# Nanobody variants against a DUF1850 protein

The target is a DUF1850 domain-containing protein from Paracoccaceae. Its site combines strands rich in tryptophan and aliphatic side chains with loops bearing prolines and charged residues.

Target sequence: MMLCVAVAGAVLAFATDHFTLSWTHSVARTRWNERWEVTETALRLIEAEVQGPGAGMEIPDDALRTTQGWRYTPHIPAQREVVLAASGETPGGWLFCTMEECHELGRQAGPPLRLWVGDSCG

Starting nanobody (VHH): EVQLLESGGGLVQPGGSLRLSCAASGFTFINSAMSWVRQAPGKGPEWVSGIQAGGGTAYYARSVEGRFTISRDNSKNTLYLQMNSLRAEDTAVYYCAKVPLGRFDDVDVDSFHRGQGTLVTVSS

Predicted starting complex, target first:
């Protein structure tokens, strides 16, 4: 199975079983990170982190304090597709990383980015 | 005081579309994770969709994936739900909810801040 990423009219393919998405909160300027697992049929969000003390946020009761902020286990069902807004309101866009490479996506306002799992991305 | 006001519900035919809005006040909207939750008559609450703080990732229940789109306009303190290809089983009162980070499921939804809801009826 392949992780497929649709961006700017092109589709990229990655042979990976996990990836991360990072972005900066547009007002607080804190770093946010999500760690995703790629299964044969779906994408699963397995861990999230937020930089800073969490002031003004509702930190989950199962969160762990880290040196940089908070780490927690999100409660969401597996997703067939992850859709990322490219509104221009996320400073620096989305940092998408596999173990081997990183891509800065959606920095400019435009159509949403889409991530999904397929046997091929064609 | 947290205030959430949903609007945009109504009567629509199967296959139709509606866009729900939720005006938020009394908290720093951009720092908060937000969800839409619905409750059909005689049923328990069902999580529909969520969106991470700060324009982050959007998530969907299996029953609406591909048909509904959640979004937020942080400059207007407004959460949206675009509902397409509506079905009779989508009939429910829809609530906008302020949720703890990562709480995008049906667990403890009654304990979260939510509005009074907006009724969506999908019927011939």
């Amino acid at each position: 199975m392949m992780l497929c990423v649709a961006v700017a009219g092109a589709v990229l393919a990655f042979a990976t079983d996990h990836f991360t998405l990072s972005w900066t909160h547009s007002v607080a300027r804190t770093r946010w990170n999500e760690r995703w697992e790629v299964t044969e049929t779906a994408l699963r969000l397995i861990e999230a982190e937020v930089q800073g003390p969490g002031a003004g946020m509702e930190i989950p009761d199962d969160a762990l304090r880290t040196t940089q902020g908070w780490r927690y286990t999100p409660h969401i069902p597996a997703q067939r597709e992850v859709v990322l807004a490219a509104s221009g309101e996320t400073p620096g866009g989305w940092l998408f990383c596999t173990m081997e490479e990183c891509h800065e996506l959606g920095r400019q306002a435009g159509p949403p980015l889409r991530l999904w799992v397929g046997d091929s991305c064609g | 005081e947290v205030q959430l006001l949903e609007s945009g519900g109504g009567l629509v035919q199967p296959g139709g579309s509606l866009r729900l809005s939720c005006a938020a006040s009394g908290f720093t909207f951009i720092n908060s994770a937000m969800s839409w939750v619905r409750q059909a008559p005689g049923k328990g609450p069902e999580w529909v969709s969520g969106i991470q703080a700060g324009g982050g990732t959007a998530y969907y229940a299996r029953s609406v994936e591909g048909r509904f789109t959640i979004s937020r306009d942080n400059s207007k303190n407004t959460l949206y739900l675009q509902m397409n290809s509506l079905r009779a089983e989508d009939t429910a009162v829809y609530y906008c909810a302020k949720v703890p980070l990562g709480r995008f499921d049906d667990v403890d939804v009654d304990s979260f801040h939510r509005g009074q809801g907006t009724l969506v009826t999908v019927s011939s």

Every structure and binding outcome here comes from computation, and nothing has been measured. Numbering is sequential along each chain, with no antibody scheme. Target residues are marked as such, and all others belong to the binder. Each trial mutates the reference, the best design so far, which changes only when a variant outranks it.

## CDR2 and its neighbours on the target strands

Is Gly54Asp favourable or unfavourable for binding? It is predicted to be strongly unfavourable. Gly54 in CDR2 only grazes target His25 and Thr90, and the variant cannot be placed reliably on the target. The loop may need glycine's small size or backbone freedom, but there are no new contacts to confirm this.

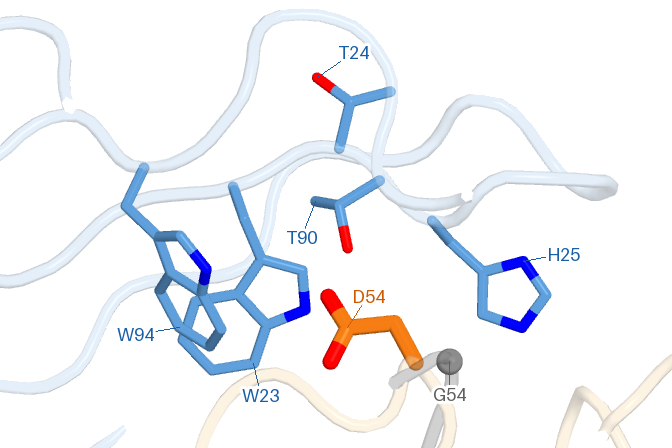
Gly54Asp laid onto the reference pose, with the old residue gray, the new one orange, and target Trp23, His25, Thr90 and Trp94 blue. These views use one predicted model apiece and draw its polar contacts as dashes; the text goes by what most predictions agree on, which may be fewer bonds.

Does Gln52Ile + Gly56Met do anything to binding at all? Yes, it weakens predicted binding. Gln52 lies against target Trp23 and Trp32 and hydrogen-bonds to target Tyr72, while Gly56 skims target Trp23 and Trp94. Isoleucine cannot make that bond and methionine adds bulk, but with no dependable pose, either could be responsible.

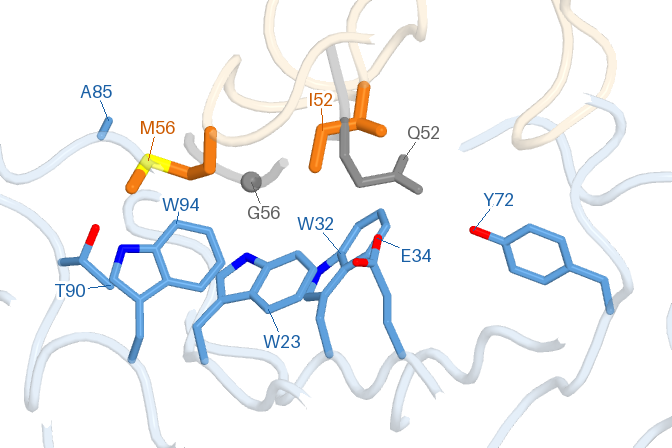
Gln52Ile + Gly56Met near target Trp23, Trp32, Tyr72 and Trp94.

Before Ile30Ser + Gln52Arg goes on an order sheet, does it hurt binding? Yes, modelled binding suffers badly. Ile30 in CDR1 rests on target His25 and Val27, and serine offers less nonpolar surface. Arginine brings a long, charged chain to glutamine's place beside the target tryptophans. The variant's placement is too uncertain to show which matters.

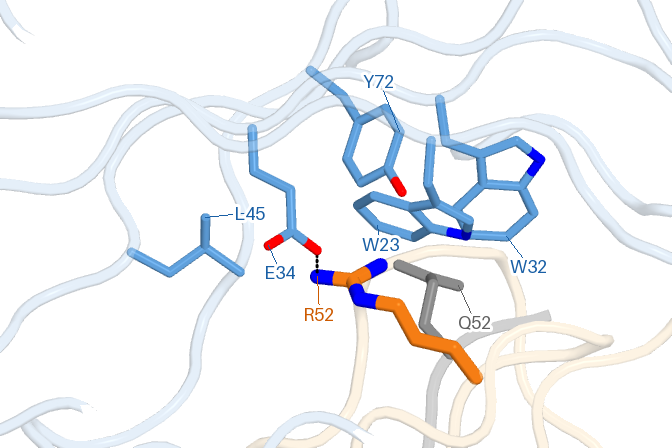
Gln52Arg with target Trp23, Trp32, Glu34 and Tyr72.

How does Asn31Leu + Leu101Pro compare with the reference in affinity? It is predicted to fall far short. Asn31 hydrogen-bonds to target His25. Leu101 in CDR3 nestles among target Trp32, Met57, Pro60 and Tyr72 and pairs backbones with target Glu58. No trustworthy pose emerges, though both bonds look vulnerable: leucine has no polar side chain, and proline has no backbone NH.

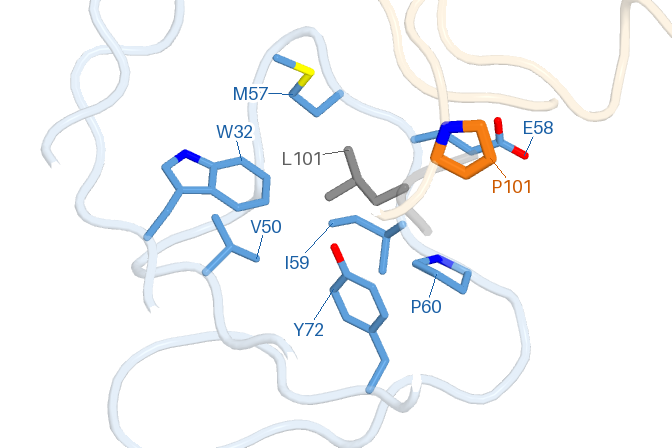
Leu101Pro among target Trp32, Met57, Glu58, Pro60 and Tyr72.

What is the expected affinity change for Ala53Ile? None to speak of. Ala53 touches target Trp32, and isoleucine also reaches target His25 and Met57, while framework Arg62 loses its packing against target Arg80. There seems to be room for a larger side chain, with no net reward for filling it.

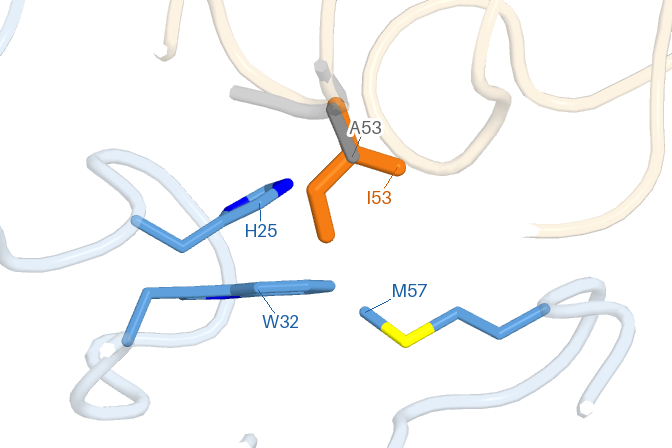
Ala53Ile beside target His25, Trp32 and Met57.

Is Thr57Ile favourable or unfavourable? It is strongly favourable for predicted binding, and the variant becomes the reference. Thr57 hydrogen-bonds to target Glu34, whereas isoleucine settles against target Trp23, Val82, Leu84 and Trp94. Gly56 also gains a backbone bond to target Ala85. Covering this hydrophobic patch probably outweighs the losses, which include the bond from Gln52 to target Tyr72.

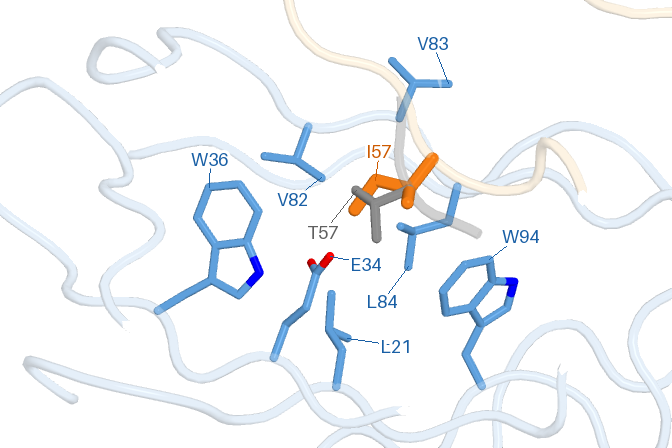
Thr57Ile with target Glu34, Val82, Leu84 and Trp94.

On this new reference, does Ile30Ser + Gln52Arg affect binding? Yes, it is again predicted to weaken it greatly. Ser30 touches target Val27 but lacks isoleucine's packing and backbone bond with target His25. Arg52 leaves target Trp32 for target Trp23 and a salt bridge with target Glu34. Asn31 and Ala53 also lose target His25 and Trp32, respectively, so the salt bridge apparently cannot repay the wider disruption.

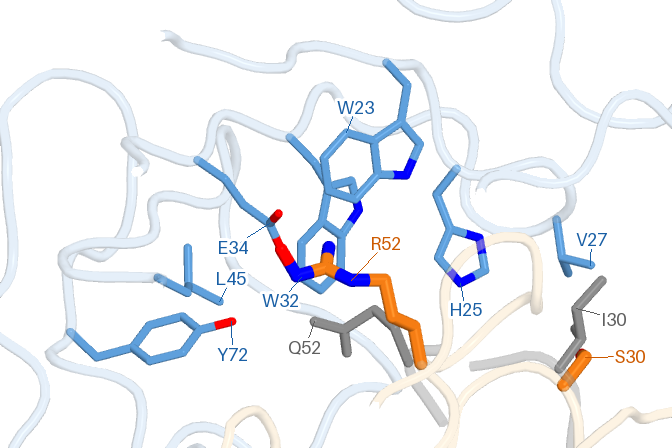
Ile30Ser + Gln52Arg with target Trp23, His25, Val27, Trp32 and Glu34.

## CDR3 on the target loops, alongside CDR2

Would Ile57Thr + Arg103Gln hurt binding? Yes, computed binding drops sharply. Thr57 regains target Glu34 but gives up the hydrophobic patch, and Gly56 loses its bond to target Ala85. Gln103 stays against target Pro60, exchanging arginine's salt bridge with target Asp61 for a hydrogen bond to target His75. Undoing Thr57Ile could explain the drop, leaving glutamine's own effect unknown.

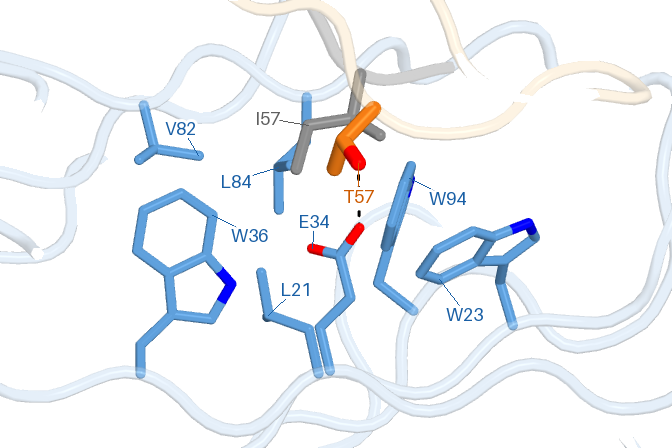
Ile57Thr with target Trp23, Glu34, Val82, Leu84 and Trp94.

How does Gln52Phe + Asp105Leu compare with the reference? Its predicted affinity is far lower. Phe52 keeps target Trp32 and adds target Trp23, but Leu105 only brushes target His75, where aspartate packs. Asn31 and Ala53 again lose target His25 and Trp32. The ring may displace its neighbours, although the two mutations cannot be judged separately.

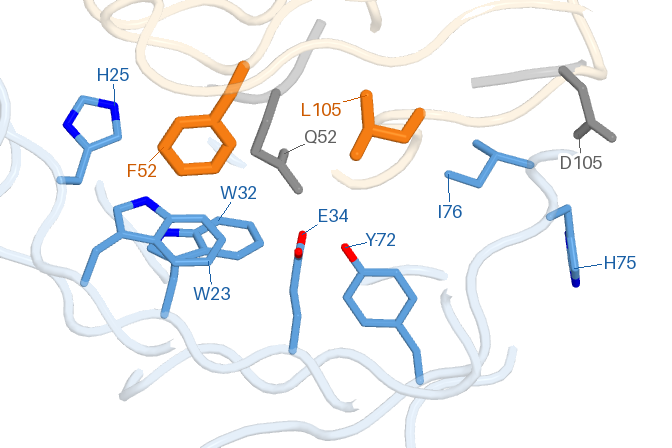
Gln52Phe + Asp105Leu with target Trp23, Trp32, His75 and Ile76.

What affinity change is expected from Arg103Gly + Asp110Gly? A large decrease. Gly103 loses arginine's contact with target Pro60 and its salt bridge to target Asp61, and position 110 has no lasting target contact either way. Target His25 switches its hydrogen bond from Asn31 to the Gly54 backbone. Lost charge pairing and a floppier CDR3 are both plausible causes.

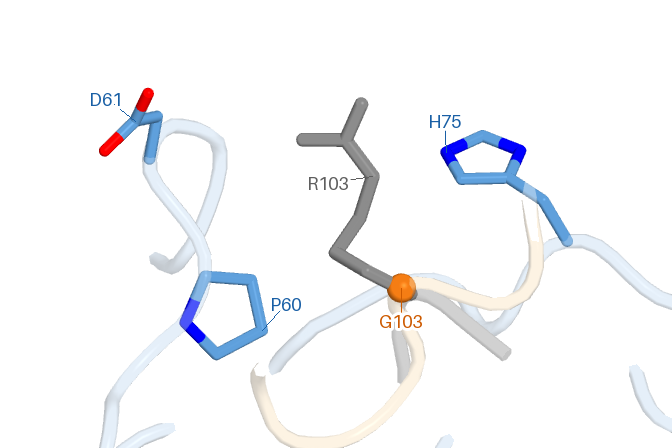
Arg103Gly near target Pro60, Asp61 and His75.

Is Gly54Pro + Leu101Ile favourable or unfavourable for binding? The prediction is unfavourable. Pro54 presses on target His25, which glycine hardly reaches. Ile101 keeps the backbone bond to target Glu58 but trades target Met57 for target Ile59 and Pro60. Although Asp105 gains a backbone bond to target His75, Ala53 and Ile57 lose target Trp32 and Trp23, respectively, suggesting that CDR2 sits less well.

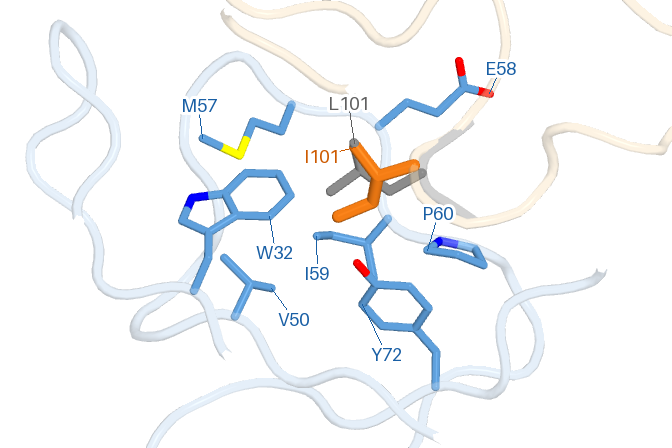
Leu101Ile among target Trp32, Met57, Ile59, Pro60 and Tyr72.

## CDR1 and the surrounding interface

Does Ile30Leu do anything to binding? Not really; it is modelled as neutral. Leucine stays against target His25 and adds target Val27, but the backbone bond to that histidine disappears. The exchange looks even, and the reference keeps isoleucine.

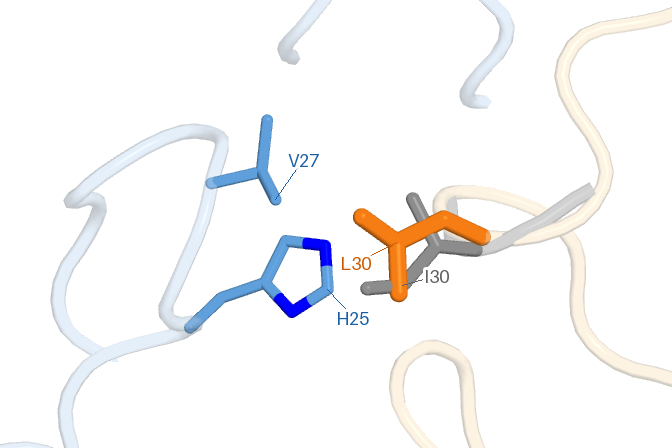
Ile30Leu beside target His25 and Val27.

Before ordering Ile30Asp + Asn31Asp, should we expect binding to suffer? No, predicted binding improves, and both mutations enter the reference. Asp30 keeps the backbone bond to target His25 and shifts its packing to target Val27. Asp31 gives up asparagine's bond to target His25 and rests on target Gly56. Position 30 apparently need not be hydrophobic, but these contacts do not clearly explain the gain.

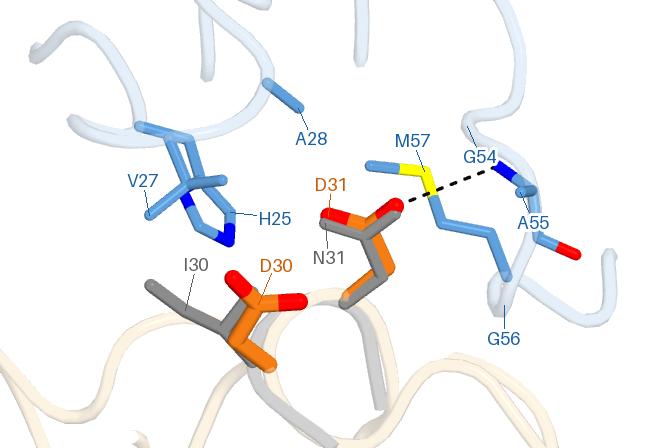
Ile30Asp + Asn31Asp with target His25, Val27 and Gly56.

How does Ser32Gln + Ile57His compare in affinity? It is computed to fall short of the reference. Gln32 preserves serine's bond to the backbone of target Gly56. His57 stays on much of the hydrophobic patch, swapping target Val82 for target Trp36 and bonding to target Glu34, while binder Gly56 loses target Ala85. As with threonine, a polar group probably suits this patch less well.

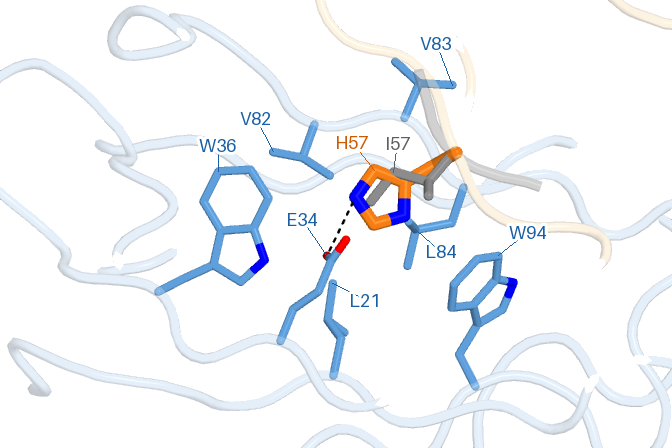
Ile57His with target Glu34, Trp36, Val82, Leu84 and Trp94.

What is the expected affinity change for Phe104Ile + Asp105Gly? Essentially none. Ile104 loses phenylalanine's contact with target Ile76, and Gly105 only skims target His75, where aspartate packs. Asp106 gains a hydrogen bond to that histidine, which may compensate.

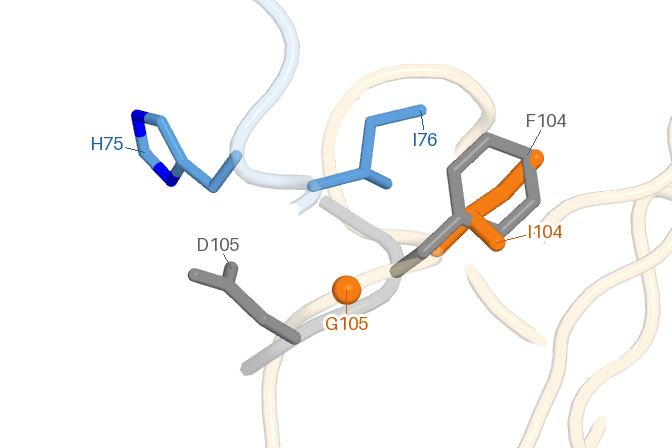
Phe104Ile + Asp105Gly beside target His75 and Ile76.

Is Gly54Phe + Leu101Pro favourable or unfavourable? It is strongly unfavourable for modelled binding. Phe54 leans on target His25, while Asp30 loses its bond there and Asp31 leaves target Gly56. Pro101 keeps target Trp32 and forms a backbone bond to target Tyr72, but loses leucine's packing with target Met57 and Tyr72 and its bond to target Glu58. Crowding near CDR1 and proline's missing NH could both contribute.

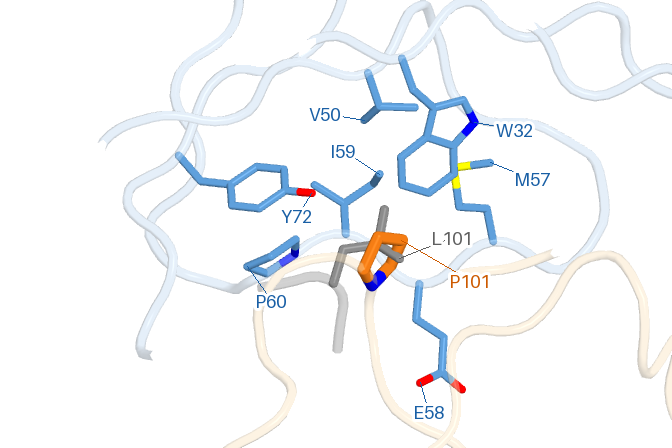
Leu101Pro with target Trp32, Met57, Glu58 and Tyr72.

Does Asp31Asn + Ala53Pro change binding at all? Yes, it strengthens predicted binding, and both mutations are carried forward. Where aspartate touches target Gly56, the restored Asn31 bonds to target His25 and the backbone of target Ala55, and packs against target Ala55 and Met57. Pro53 keeps alanine's contact with target Trp32. Elsewhere, Gln52 gains a bond to target Glu34 and Pro100 reaches target Pro60. Proline may steady CDR2, but neither mutation is tested alone.

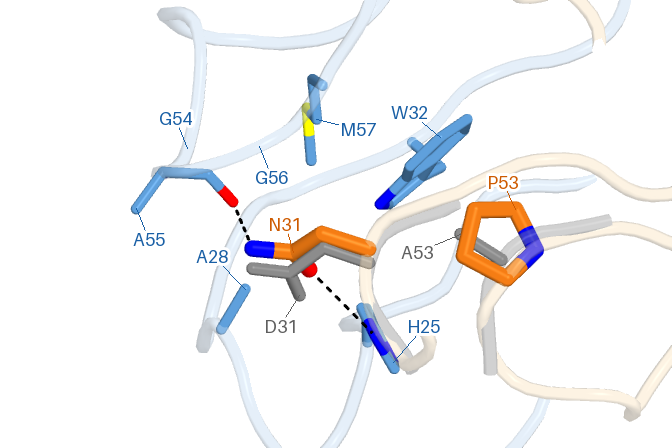
Asp31Asn + Ala53Pro with target His25, Trp32, Ala55 and Met57.

## The whole interface

The best design overall differs from the start by Ile30Asp + Ala53Pro + Thr57Ile. It ranks far higher in predicted binding, and its interface is modelled with confidence.

Final sequence: EVQLLESGGGLVQPGGSLRLSCAASGFTFDNSAMSWVRQAPGKGPEWVSGIQPGGGIAYYARSVEGRFTISRDNSKNTLYLQMNSLRAEDTAVYYCAKVPLGRFDDVDVDSFHRGQGTLVTVSS

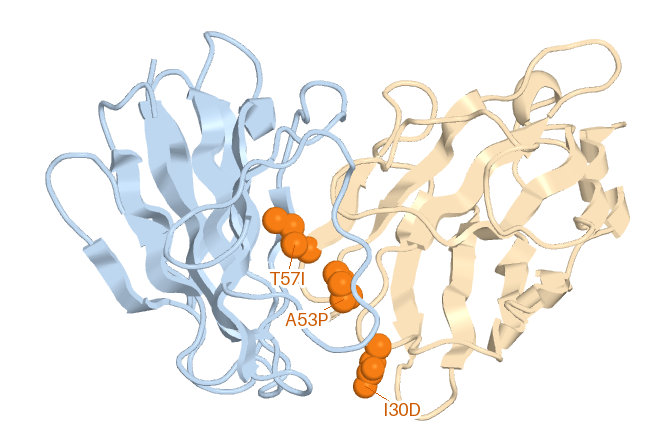
The final complex, with the target pale blue, the binder pale orange and the side chains from Ile30Asp + Ala53Pro + Thr57Ile as orange spheres.

The predictions most clearly favour a nonpolar side chain at binder position 57, where isoleucine covers target Trp23, Val82, Leu84 and Trp94. Around it, they favour glutamine at 52, glycine at 54, and Asp30, Asn31 and Pro53 together near target His25 and Trp32.

In CDR3, the favoured design keeps Leu101 for aromatic packing and backbone pairing, with positive Lys98 facing target Glu58 and Arg103 facing target Asp61 and Asp62. Tyr59 in CDR2 and framework Trp47 and Glu65 extend the interface, although they, like Lys98, go untested. Positions 30, 53, 104 and 105 tolerate some change.

The predictions argue against polar residues at 57 and aspartate at 54. With less certainty, because the mutations come in pairs, they also discourage other replacements of Gly54 and the substitutions tried at Gln52, Leu101 and Arg103, especially where a new contact comes at the expense of neighbouring ones.